# Fitting an antibody to a DUF3572 domain-containing protein

This largely helical site sets a mixed chemical problem: exposed leucines and a phenylalanine lie beside acidic and basic side chains. A binder must cover the greasy patches without stranding the charges. The target is a DUF3572 domain-containing protein from an unclassified Hyphomicrobium, and the binder is an antibody Fv. Every structure and binding outcome here comes from computation, not experiment.

Target: MQSDRAESIGVSALLFLAGETDRLVRFLTLTGLGPAELRAESRSPRILAAVLEHLLQDESLLLVFCASDSVPPEDIAPARRLLAEIAGEIDDPEFSA

Starting design: VH: QVQLQESGAEVMKPGASVKISCKATGYTFTDYYMEWVKQRPGHGLEWIGEIYPDDGKTYYNEKFKGKATFTADTSSNTAYMQLSSLTSEDSAVYYCARANGPFAYWGQGTTLTVSS VL: DIELTQSPATLSVTPGDSVSLSCRASQSDVIFMHWYQQKSHESPRLLIKYDDILESGIPSRFSGSGSGTDFTLSINSVETEDFGMYFCQQTSSYPLTFGGGTKLEIK

The predicted pose of the binder on its target:
Amino acid sequence: MQSDRAESIGVSALLFLAGETDRLVRFLTLTGLGPAELRAESRSPRILAAVLEHLLQDESLLLVFCASDSVPPEDIAPARRLLAEIAGEIDDPEFSA
Amino acid sequence: QVQLQESGAEVMKPGASVKISCKATGYTFTDYYMEWVKQRPGHGLEWIGEIYPDDGKTYYNEKFKGKATFTADTSSNTAYMQLSSLTSEDSAVYYCARANGPFAYWGQGTTLTVSS
Amino acid sequence: DIELTQSPATLSVTPGDSVSLSCRASQSDVIFMHWYQQKSHESPRLLIKYDDILESGIPSRFSGSGSGTDFTLSINSVETEDFGMYFCQQTSSYPLTFGGGTKLEIK
């Protein structure tokens, strides 16, 4: 899977959650993310991976997203893994000076 | 084409109740929240609350708890808002709107006049 | 409750001018801002969603921007059809709230 497709899926999933206030509020509550943190880093691989992880923990919500945005359900886990890998590479890929 | 058709204008006396309807066409009624909004001259737009027609889940703005009650009839694809114990402060235009994040589709508005 | 403060309350311009309308949130809880136009005796019309996404059918002279608590609607080269009321809205936190509006009028 290419990184730009994983990002596209992640952004689509974020806008899907933000499409219903109760879905957005539940996501913030369950992940512990603050609204200001989400706003500042909405396109970061770490945030997008957290969004996809949230959907993977709720199969019925995941399937609604996939149907509404025409994303194959089998693409969600690979997209999350790639975004999480990119986030780990950015945060601590090597010892820094 | 998504359309929201509200019931006609109402003139009511203080203390009465009124029920405003919003008939939805052109989309799956049970898939989206229905929103209700009040507009008075000089007060802008006020969110009253929302209902999810699939399971009847509601959220009310605290300012309208006890004033507004939402229901939905999935057999007729119609949402309802009942306003109780009417006062002159309830005189306004009332909109229904379909949410998907923002409110992309709005009813034409129902004018309510409460006069003694 | 999140208060949305729009400024200016009234903006008088000549067609062809470029303008910016401000919306400030009282709290950092606002993740995305939406913008509506309302003309006299009409229902609100969605212009911009999620800060900067143009709704289908809206002219490209409209754009949105912002982050934090400060959000802006911009109109590049105002047309005569653009005069009316403009409202910002947040849907990130209950209760959902609208700004008080900015009236865009002909000078």
């Amino acid at each position: 899977m290419q990184s730009d497709r994983a990002e596209s899926i992640g952004v689509s999933a974020l806008l899907f959650l933000a499409g219903e206030t109760d879905r957005l509020v539940r996501f913030l509550t369950l992940t512990g993310l603050g609204p200001a943190e989400l706003r500042a880093e909405s396109r970061s691989p770490r945030i997008l991976a957290a969004v996809l992880e949230h959907l993977l923990q709720d199969e019925s919500l995941l399937l609604v997203f996939c149907a509404s945005d025409s994303v194959p359900p089998e693409d969600i886990a690979p997209a999350r893994r790639l975004l999480a890998e990119i986030a780990g590479e950015i945060d601590d890929p090597e010892f820094s000076a | 084409q998504v359309q929201l058709q509200e019931s006609g204008a109402e003139v009511m006396k203080p203390g009465a109740s009124v029920k405003i309807s919003c008939k939805a066409t052109g989309y799956t009624f049970t898939d989206y929240y229905m929103e209700w909004v009040k507009q008075r001259p000089g007060h802008g737009l006020e969110w009253i609350g929302e209902i999810y027609p699939d399971d009847g889940k509601t959220y009310y703005n605290e300012k309208f708890k006890g004033k507004a009650t939402f229901t939905a009839d999935t057999s007729s694809n119609t949402a309802y808002m009942q306003l109780s114990s009417l006062t002159s402060e309830d005189s306004a235009v009332y909109y229904c709107a379909r949410a998907n994040g923002p409110f992309a589709y709005w009813g034409q508005g129902t004018t309510l006049t409460v006069s003694s | 409750d999140i208060e949305l403060t729009q400024s200016p309350a009234t903006l008088s311009v000549t067609p062809g001018d470029s303008v910016s309308l401000s919306c400030r949130a009282s709290q950092s809880d606002v993740i995305f801002m939406h913008w509506y136009q309302q003309k006299s005796h009409e229902s609100p019309r969605l212009l911009i969603k999620y800060d900067d996404i143009l709704e289908s059918g809206i002219p490209s002279r409209f754009s949105g921007s912002g982050s934090g608590t400060d959000f802006t609607l911009s109109i590049n080269s105002v047309e005569t059809e653009d005069f009316g009321m403009y409202f910002c809205q947040q849907t990130s936190s209950y209760p959902l709230t609208f700004g008080g509006g900015t009236k865009l009028e002909i000078k």

Numbering is sequential along each chain. Binder residues are marked VH or VL, and unmarked residues belong to the target. Each design is built from and compared with the incumbent, the best so far.

## VL S to W at position 92, L to Q at position 96

Q: VL S92 grazes T21, L24 and V25, while VL L96 packs against T21. What happens to binding with these mutations?

A: Binding probably deteriorates sharply, and no reliable pose emerges. Tryptophan may crowd the site, or glutamine may spoil a nonpolar contact.

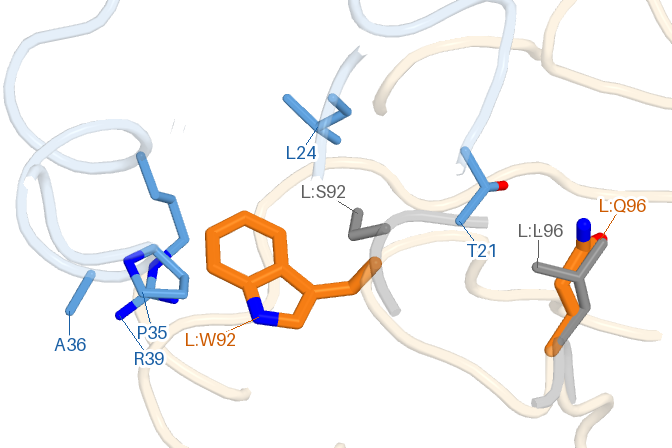
VL W92 and VL Q96 overlaid on the earlier pose near T21 and L24, with old side chains gray, new ones orange and target residues blue. These views use one predicted model apiece and draw its polar contacts as dashes; the text follows the consensus of the predictions, so the two can differ.

## VH K to N at position 57, VL V to D at position 30

Q: VH K57 forms a salt bridge with D22, and VL V30 brushes R39. Is this design a worse binder than the incumbent?

A: Yes, it is predicted to bind far worse, with no dependable pose. Neutral asparagine cannot keep the salt bridge, which may contribute.

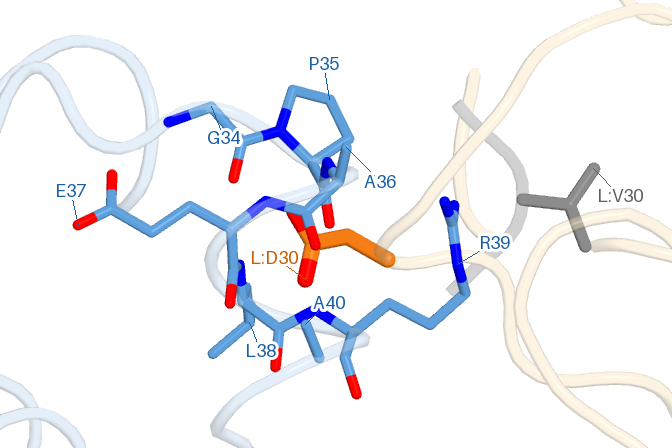
VL D30 overlaid on the earlier pose near P35 and R39.

## VL Y to H at position 50, I to V at position 53

Q: VL Y50 rests against L15 and A18, and VL I53 just reaches L15. What happens to affinity?

A: Predicted affinity falls steeply, and the pose is uncertain. Both replacements are smaller and plausibly leave L15 less covered.

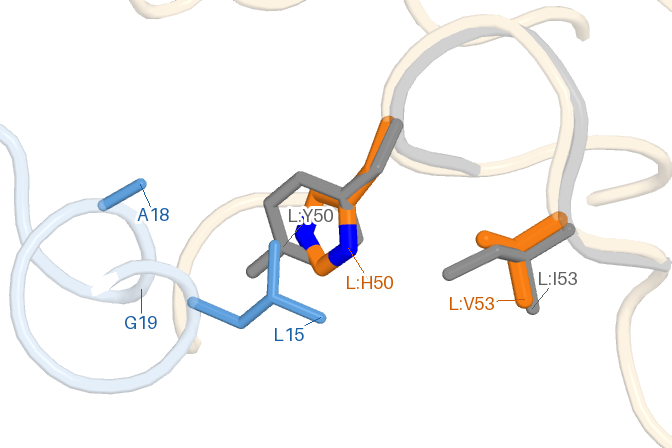
VL H50 and VL V53 overlaid on the earlier pose near L15 and A18.

## VH Y to E at position 33, VL V to D at position 30

Q: VH Y33 lies against E20 and hydrogen-bonds to D22, while VL V30 skims R39. How does this design compare with the incumbent?

A: It is expected to bind much worse and has no trustworthy pose. Glutamate beside two target acids likely meets repulsion, though VL D30 may share the blame.

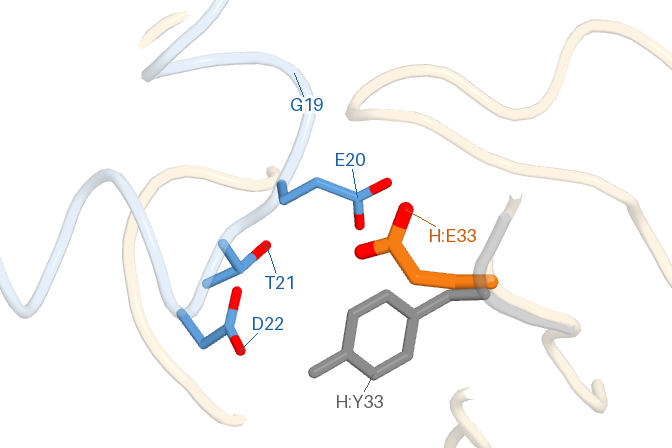
VH E33 overlaid on the earlier pose near E20 and D22.

## VH A to S at position 99, N to Q at position 100

Q: In the third VH loop, VH A99 grazes E20 and VH N100 grazes G19. What happens to binding with these mutations?

A: Binding probably improves, and this design becomes the incumbent. VH S99 hydrogen-bonds to E20, and the longer VH Q100 packs against F16. Either or both could explain the gain.

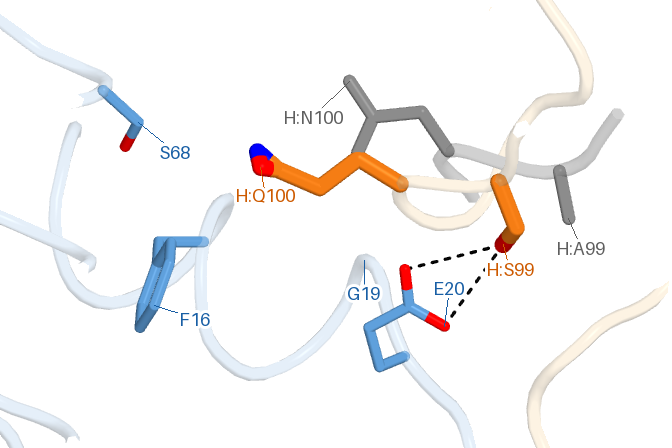
VH S99 and VH Q100 near F16, G19 and E20.

## VH G to Q at position 101, VL I to L at position 31

Q: VH G101 shares a backbone hydrogen bond with G19. VL I31 contacts L24, P35 and R39, with a backbone hydrogen bond to R39. Is this design a worse binder?

A: No, it is predicted to bind better, and both mutations carry forward into the new incumbent. VL L31 keeps those contacts and adds L38. VH Q101 merely brushes G19 and D69, but VH Q100 now hydrogen-bonds to the backbones of F16 and G19. Fuller packing or the rearranged bonds may outweigh VH K57's new proximity to the like-charged R26.

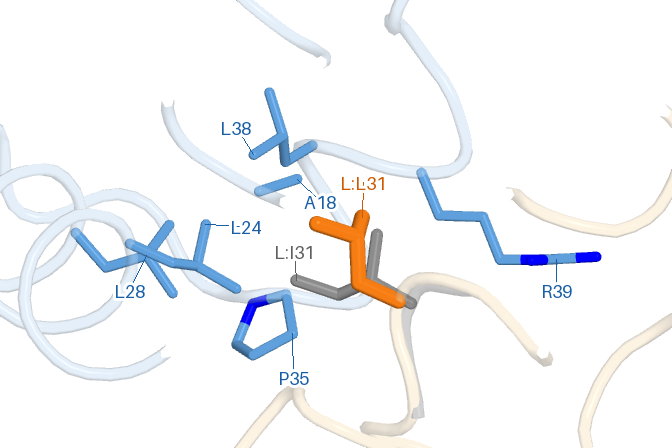
VL L31 among L24, P35, L38 and R39.

## VH Y to R at position 59, VL D to E at position 51

Q: VH Y59 packs against and hydrogen-bonds to D22, and VL D51 forms a salt bridge with R39. What happens to affinity?

A: Predicted affinity drops sharply, with no reliable pose. Both new charges complement their partners, so shape and reach may matter more.

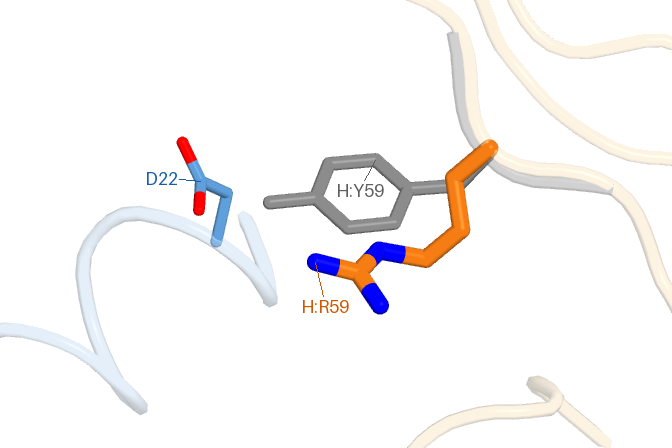
VH R59 overlaid on the earlier pose near D22.

## VL L to R at position 31, Y to W at position 50

Q: VL L31 nestles among L24, P35, L38 and R39. VL Y50 covers L15, A18 and G19 and hydrogen-bonds to the L15 backbone. How does this design compare?

A: It is expected to bind far worse, and its placement is uncertain. Arginine brings positive charge to a greasy patch beside R39, and tryptophan lacks tyrosine's hydroxyl. Either could hurt.

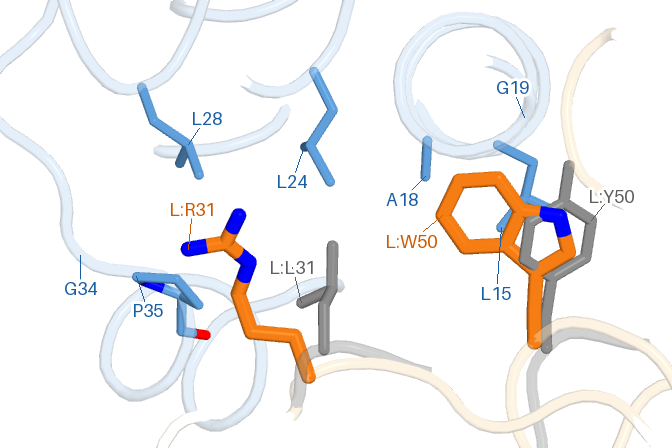
VL R31 and VL W50 overlaid on the earlier pose near L15, L24 and P35.

## VH Y to N at position 32, VL S to I at position 92

Q: VH Y32 brushes S68, and VL S92 lightly touches T21, L24 and V25. What happens to binding with these mutations?

A: Binding probably deteriorates greatly. Yet VH N32 hydrogen-bonds to E20, VL I92 packs against L24 and P35, and several like-charge approaches disappear. The contacts do not explain this result.

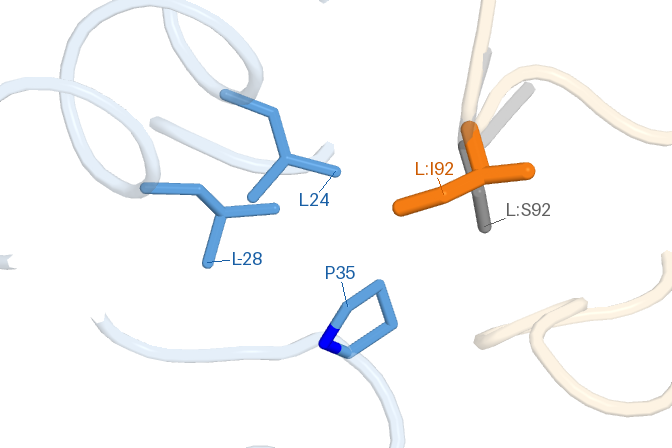
VL I92 near L24, L28 and P35.

## VH S to H at position 99, VL L to D at position 31

Q: VH S99 hydrogen-bonds to E20, and VL L31 sits against L24, P35, L38 and R39. Is this design a worse binder?

A: Yes, far worse by prediction. VH H99 packs against G19, E20 and T21 and bonds to the G19 backbone, while VH Q100 loses its bond there. VL D31 contacts only A36 and R39, and VL F32 shifts from L15 toward L24 and L38. Bulk at one position and charge at the other may unsettle the fit.

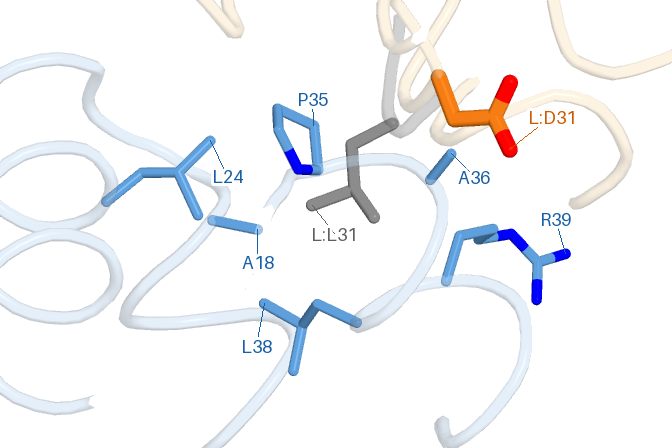
VL D31 near L24, A36 and R39.

## VH S to T at position 99, Q to M at position 100

Q: VH S99 bonds to E20. VH Q100 packs against F16 and G19 and hydrogen-bonds to their backbones and to R23. What happens to affinity?

A: Predicted affinity falls a long way. VH T99 keeps the E20 bond, but VH M100 retains only packing against F16. The lost hydrogen bonds are the likelier cause, although threonine's extra methyl is not cleared.

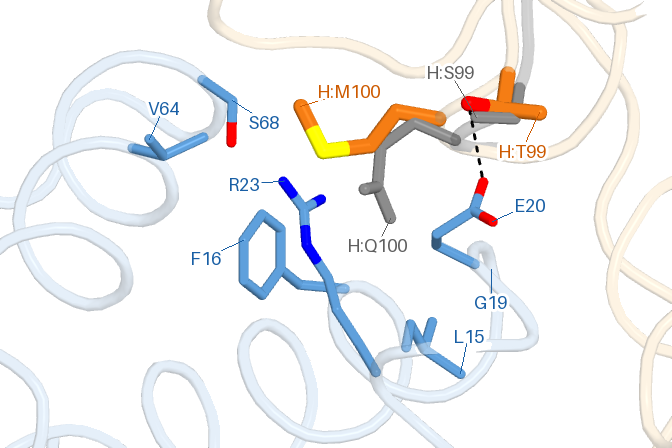
VH T99 and VH M100 near F16, E20 and R23.

## VL Y to L at position 50, S to N at position 93

Q: VL Y50 covers L15, A18 and G19 and bonds to the L15 backbone, while VL S93 grazes T21. How does this design compare?

A: It is expected to bind much worse, despite a new salt bridge from VL D52 to R43. VL N93 still only grazes T21. VL L50 packs against L15 and A18 but loses G19 and the hydrogen bond, suggesting that greasiness alone is insufficient.

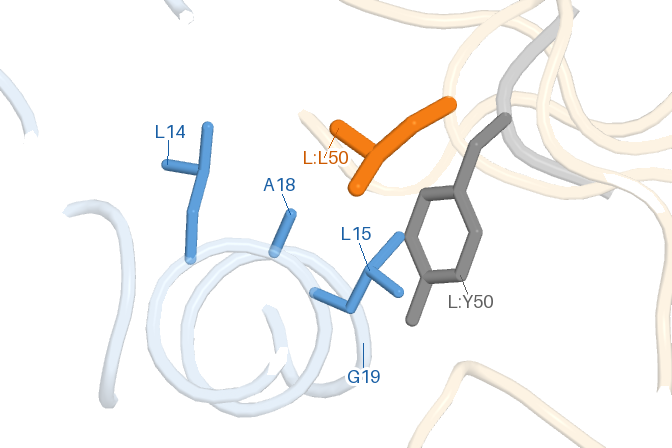
VL L50 near L15, A18 and G19.

## VH E to H at position 50, VL T to H at position 91

Q: VH E50 sits near the like-charged E20, and the VL T91 backbone hydrogen-bonds to T21. What happens to binding with these mutations?

A: Binding probably deteriorates severely, leaving no dependable pose. Any relief from repulsion may be outweighed by the difficulty of fitting two rings here.

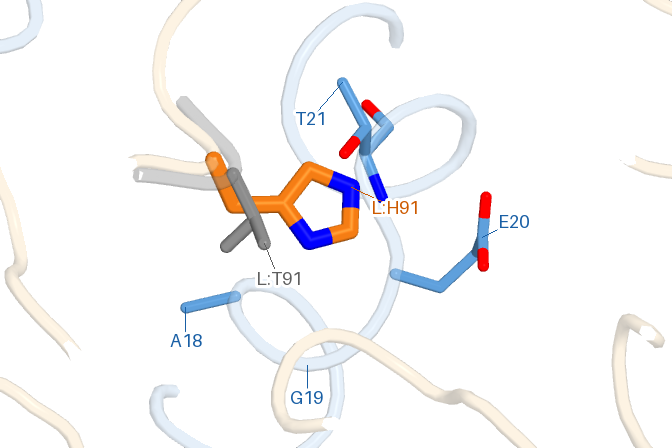
VL H91 overlaid on the earlier pose near E20 and T21.

## VH Y to V at position 59, VL S to Q at position 92

Q: VH Y59 supplies packing and a hydrogen bond to D22, and VL S92 skims T21, L24 and V25. Is this design a worse binder?

A: Yes, it is predicted to bind far worse, without a credible pose. Valine cannot replace the hydroxyl's bond, and glutamine may be too large for its position.

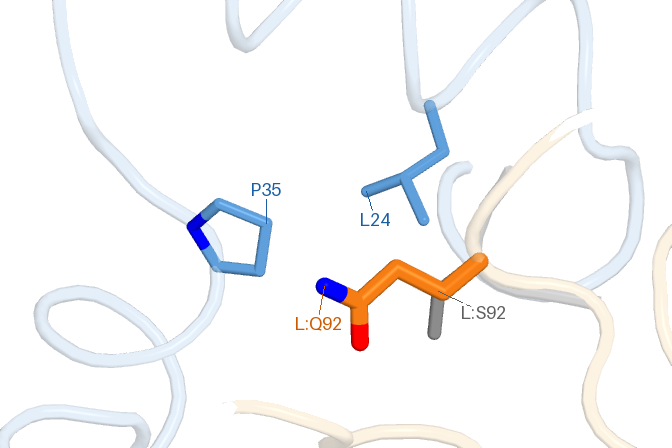
VL Q92 overlaid on the earlier pose near L24 and P35.

## VL D to G at position 29, D to E at position 51

Q: VL D29 leans on P35, and VL D51 pairs with R39. What happens to affinity?

A: Predicted affinity plunges, and the pose is unresolved. Glycine removes the packing side chain and may loosen the loop, while the longer glutamate may misalign the salt bridge.

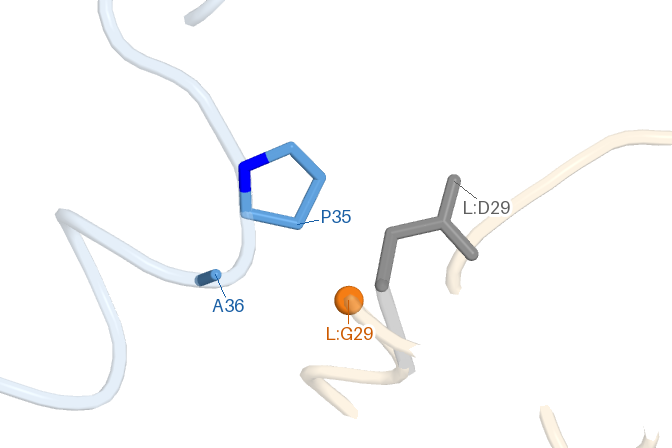
VL G29 overlaid on the earlier pose near P35 and A36.

## VH Y to R at position 59, VL Y to R at position 50

Q: VH Y59 packs and hydrogen-bonds at D22, as VL Y50 does at L15. How does this design compare?

A: It is expected to bind much worse, with no reliable pose. Flexible arginines probably cannot reproduce the rings' fit, and charge is a poor match for L15 and A18.

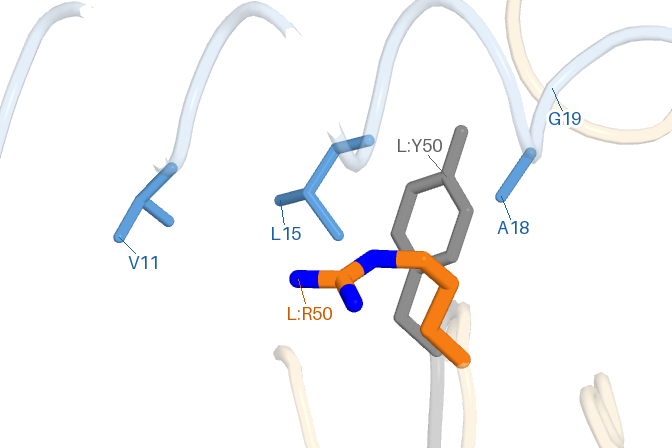
VL R50 overlaid on the earlier pose near L15, A18 and G19.

## What this target wants

The best design carries VH S99, VH Q100, VH Q101 and VL L31. It is predicted to bind far better than the start, with a confidently modelled interface.

Final design: VH: QVQLQESGAEVMKPGASVKISCKATGYTFTDYYMEWVKQRPGHGLEWIGEIYPDDGKTYYNEKFKGKATFTADTSSNTAYMQLSSLTSEDSAVYYCARSQQPFAYWGQGTTLTVSS VL: DIELTQSPATLSVTPGDSVSLSCRASQSDVLFMHWYQQKSHESPRLLIKYDDILESGIPSRFSGSGSGTDFTLSINSVETEDFGMYFCQQTSSYPLTFGGGTKLEIK

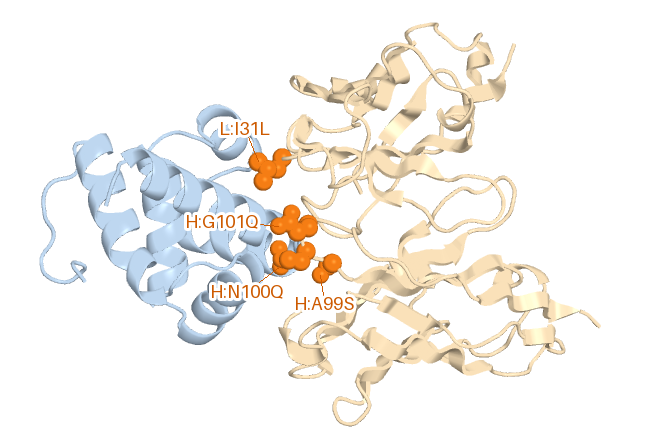
The final complex, with target pale blue, binder pale orange and side chains that differ from the start as orange spheres.

Because mutations come in pairs, each position's preference is an inference. Around E20 and D22, the predictions favor hydrogen-bond donors and a complementary charge: small VH S99, the tyrosines VH Y33, VH Y59 and VL Y94, and VH K57. Beside F16, G19 and R23, they favor VH Q100, which both packs and hydrogen-bonds.

On the greasier surfaces, they favor aliphatic VL L31 against L24, P35 and L38, aromatic VL F32 and VL Y50 over L15 and A18, and nonpolar VL L96 against T21. The short acid VL D51 pairs with R39.

The predictions argue against charge at VL position 31, acid at VL position 30 or VH position 33, enlarging VL S92 or VH S99, lengthening VL D51, and replacing VL Y50 or VH Y59.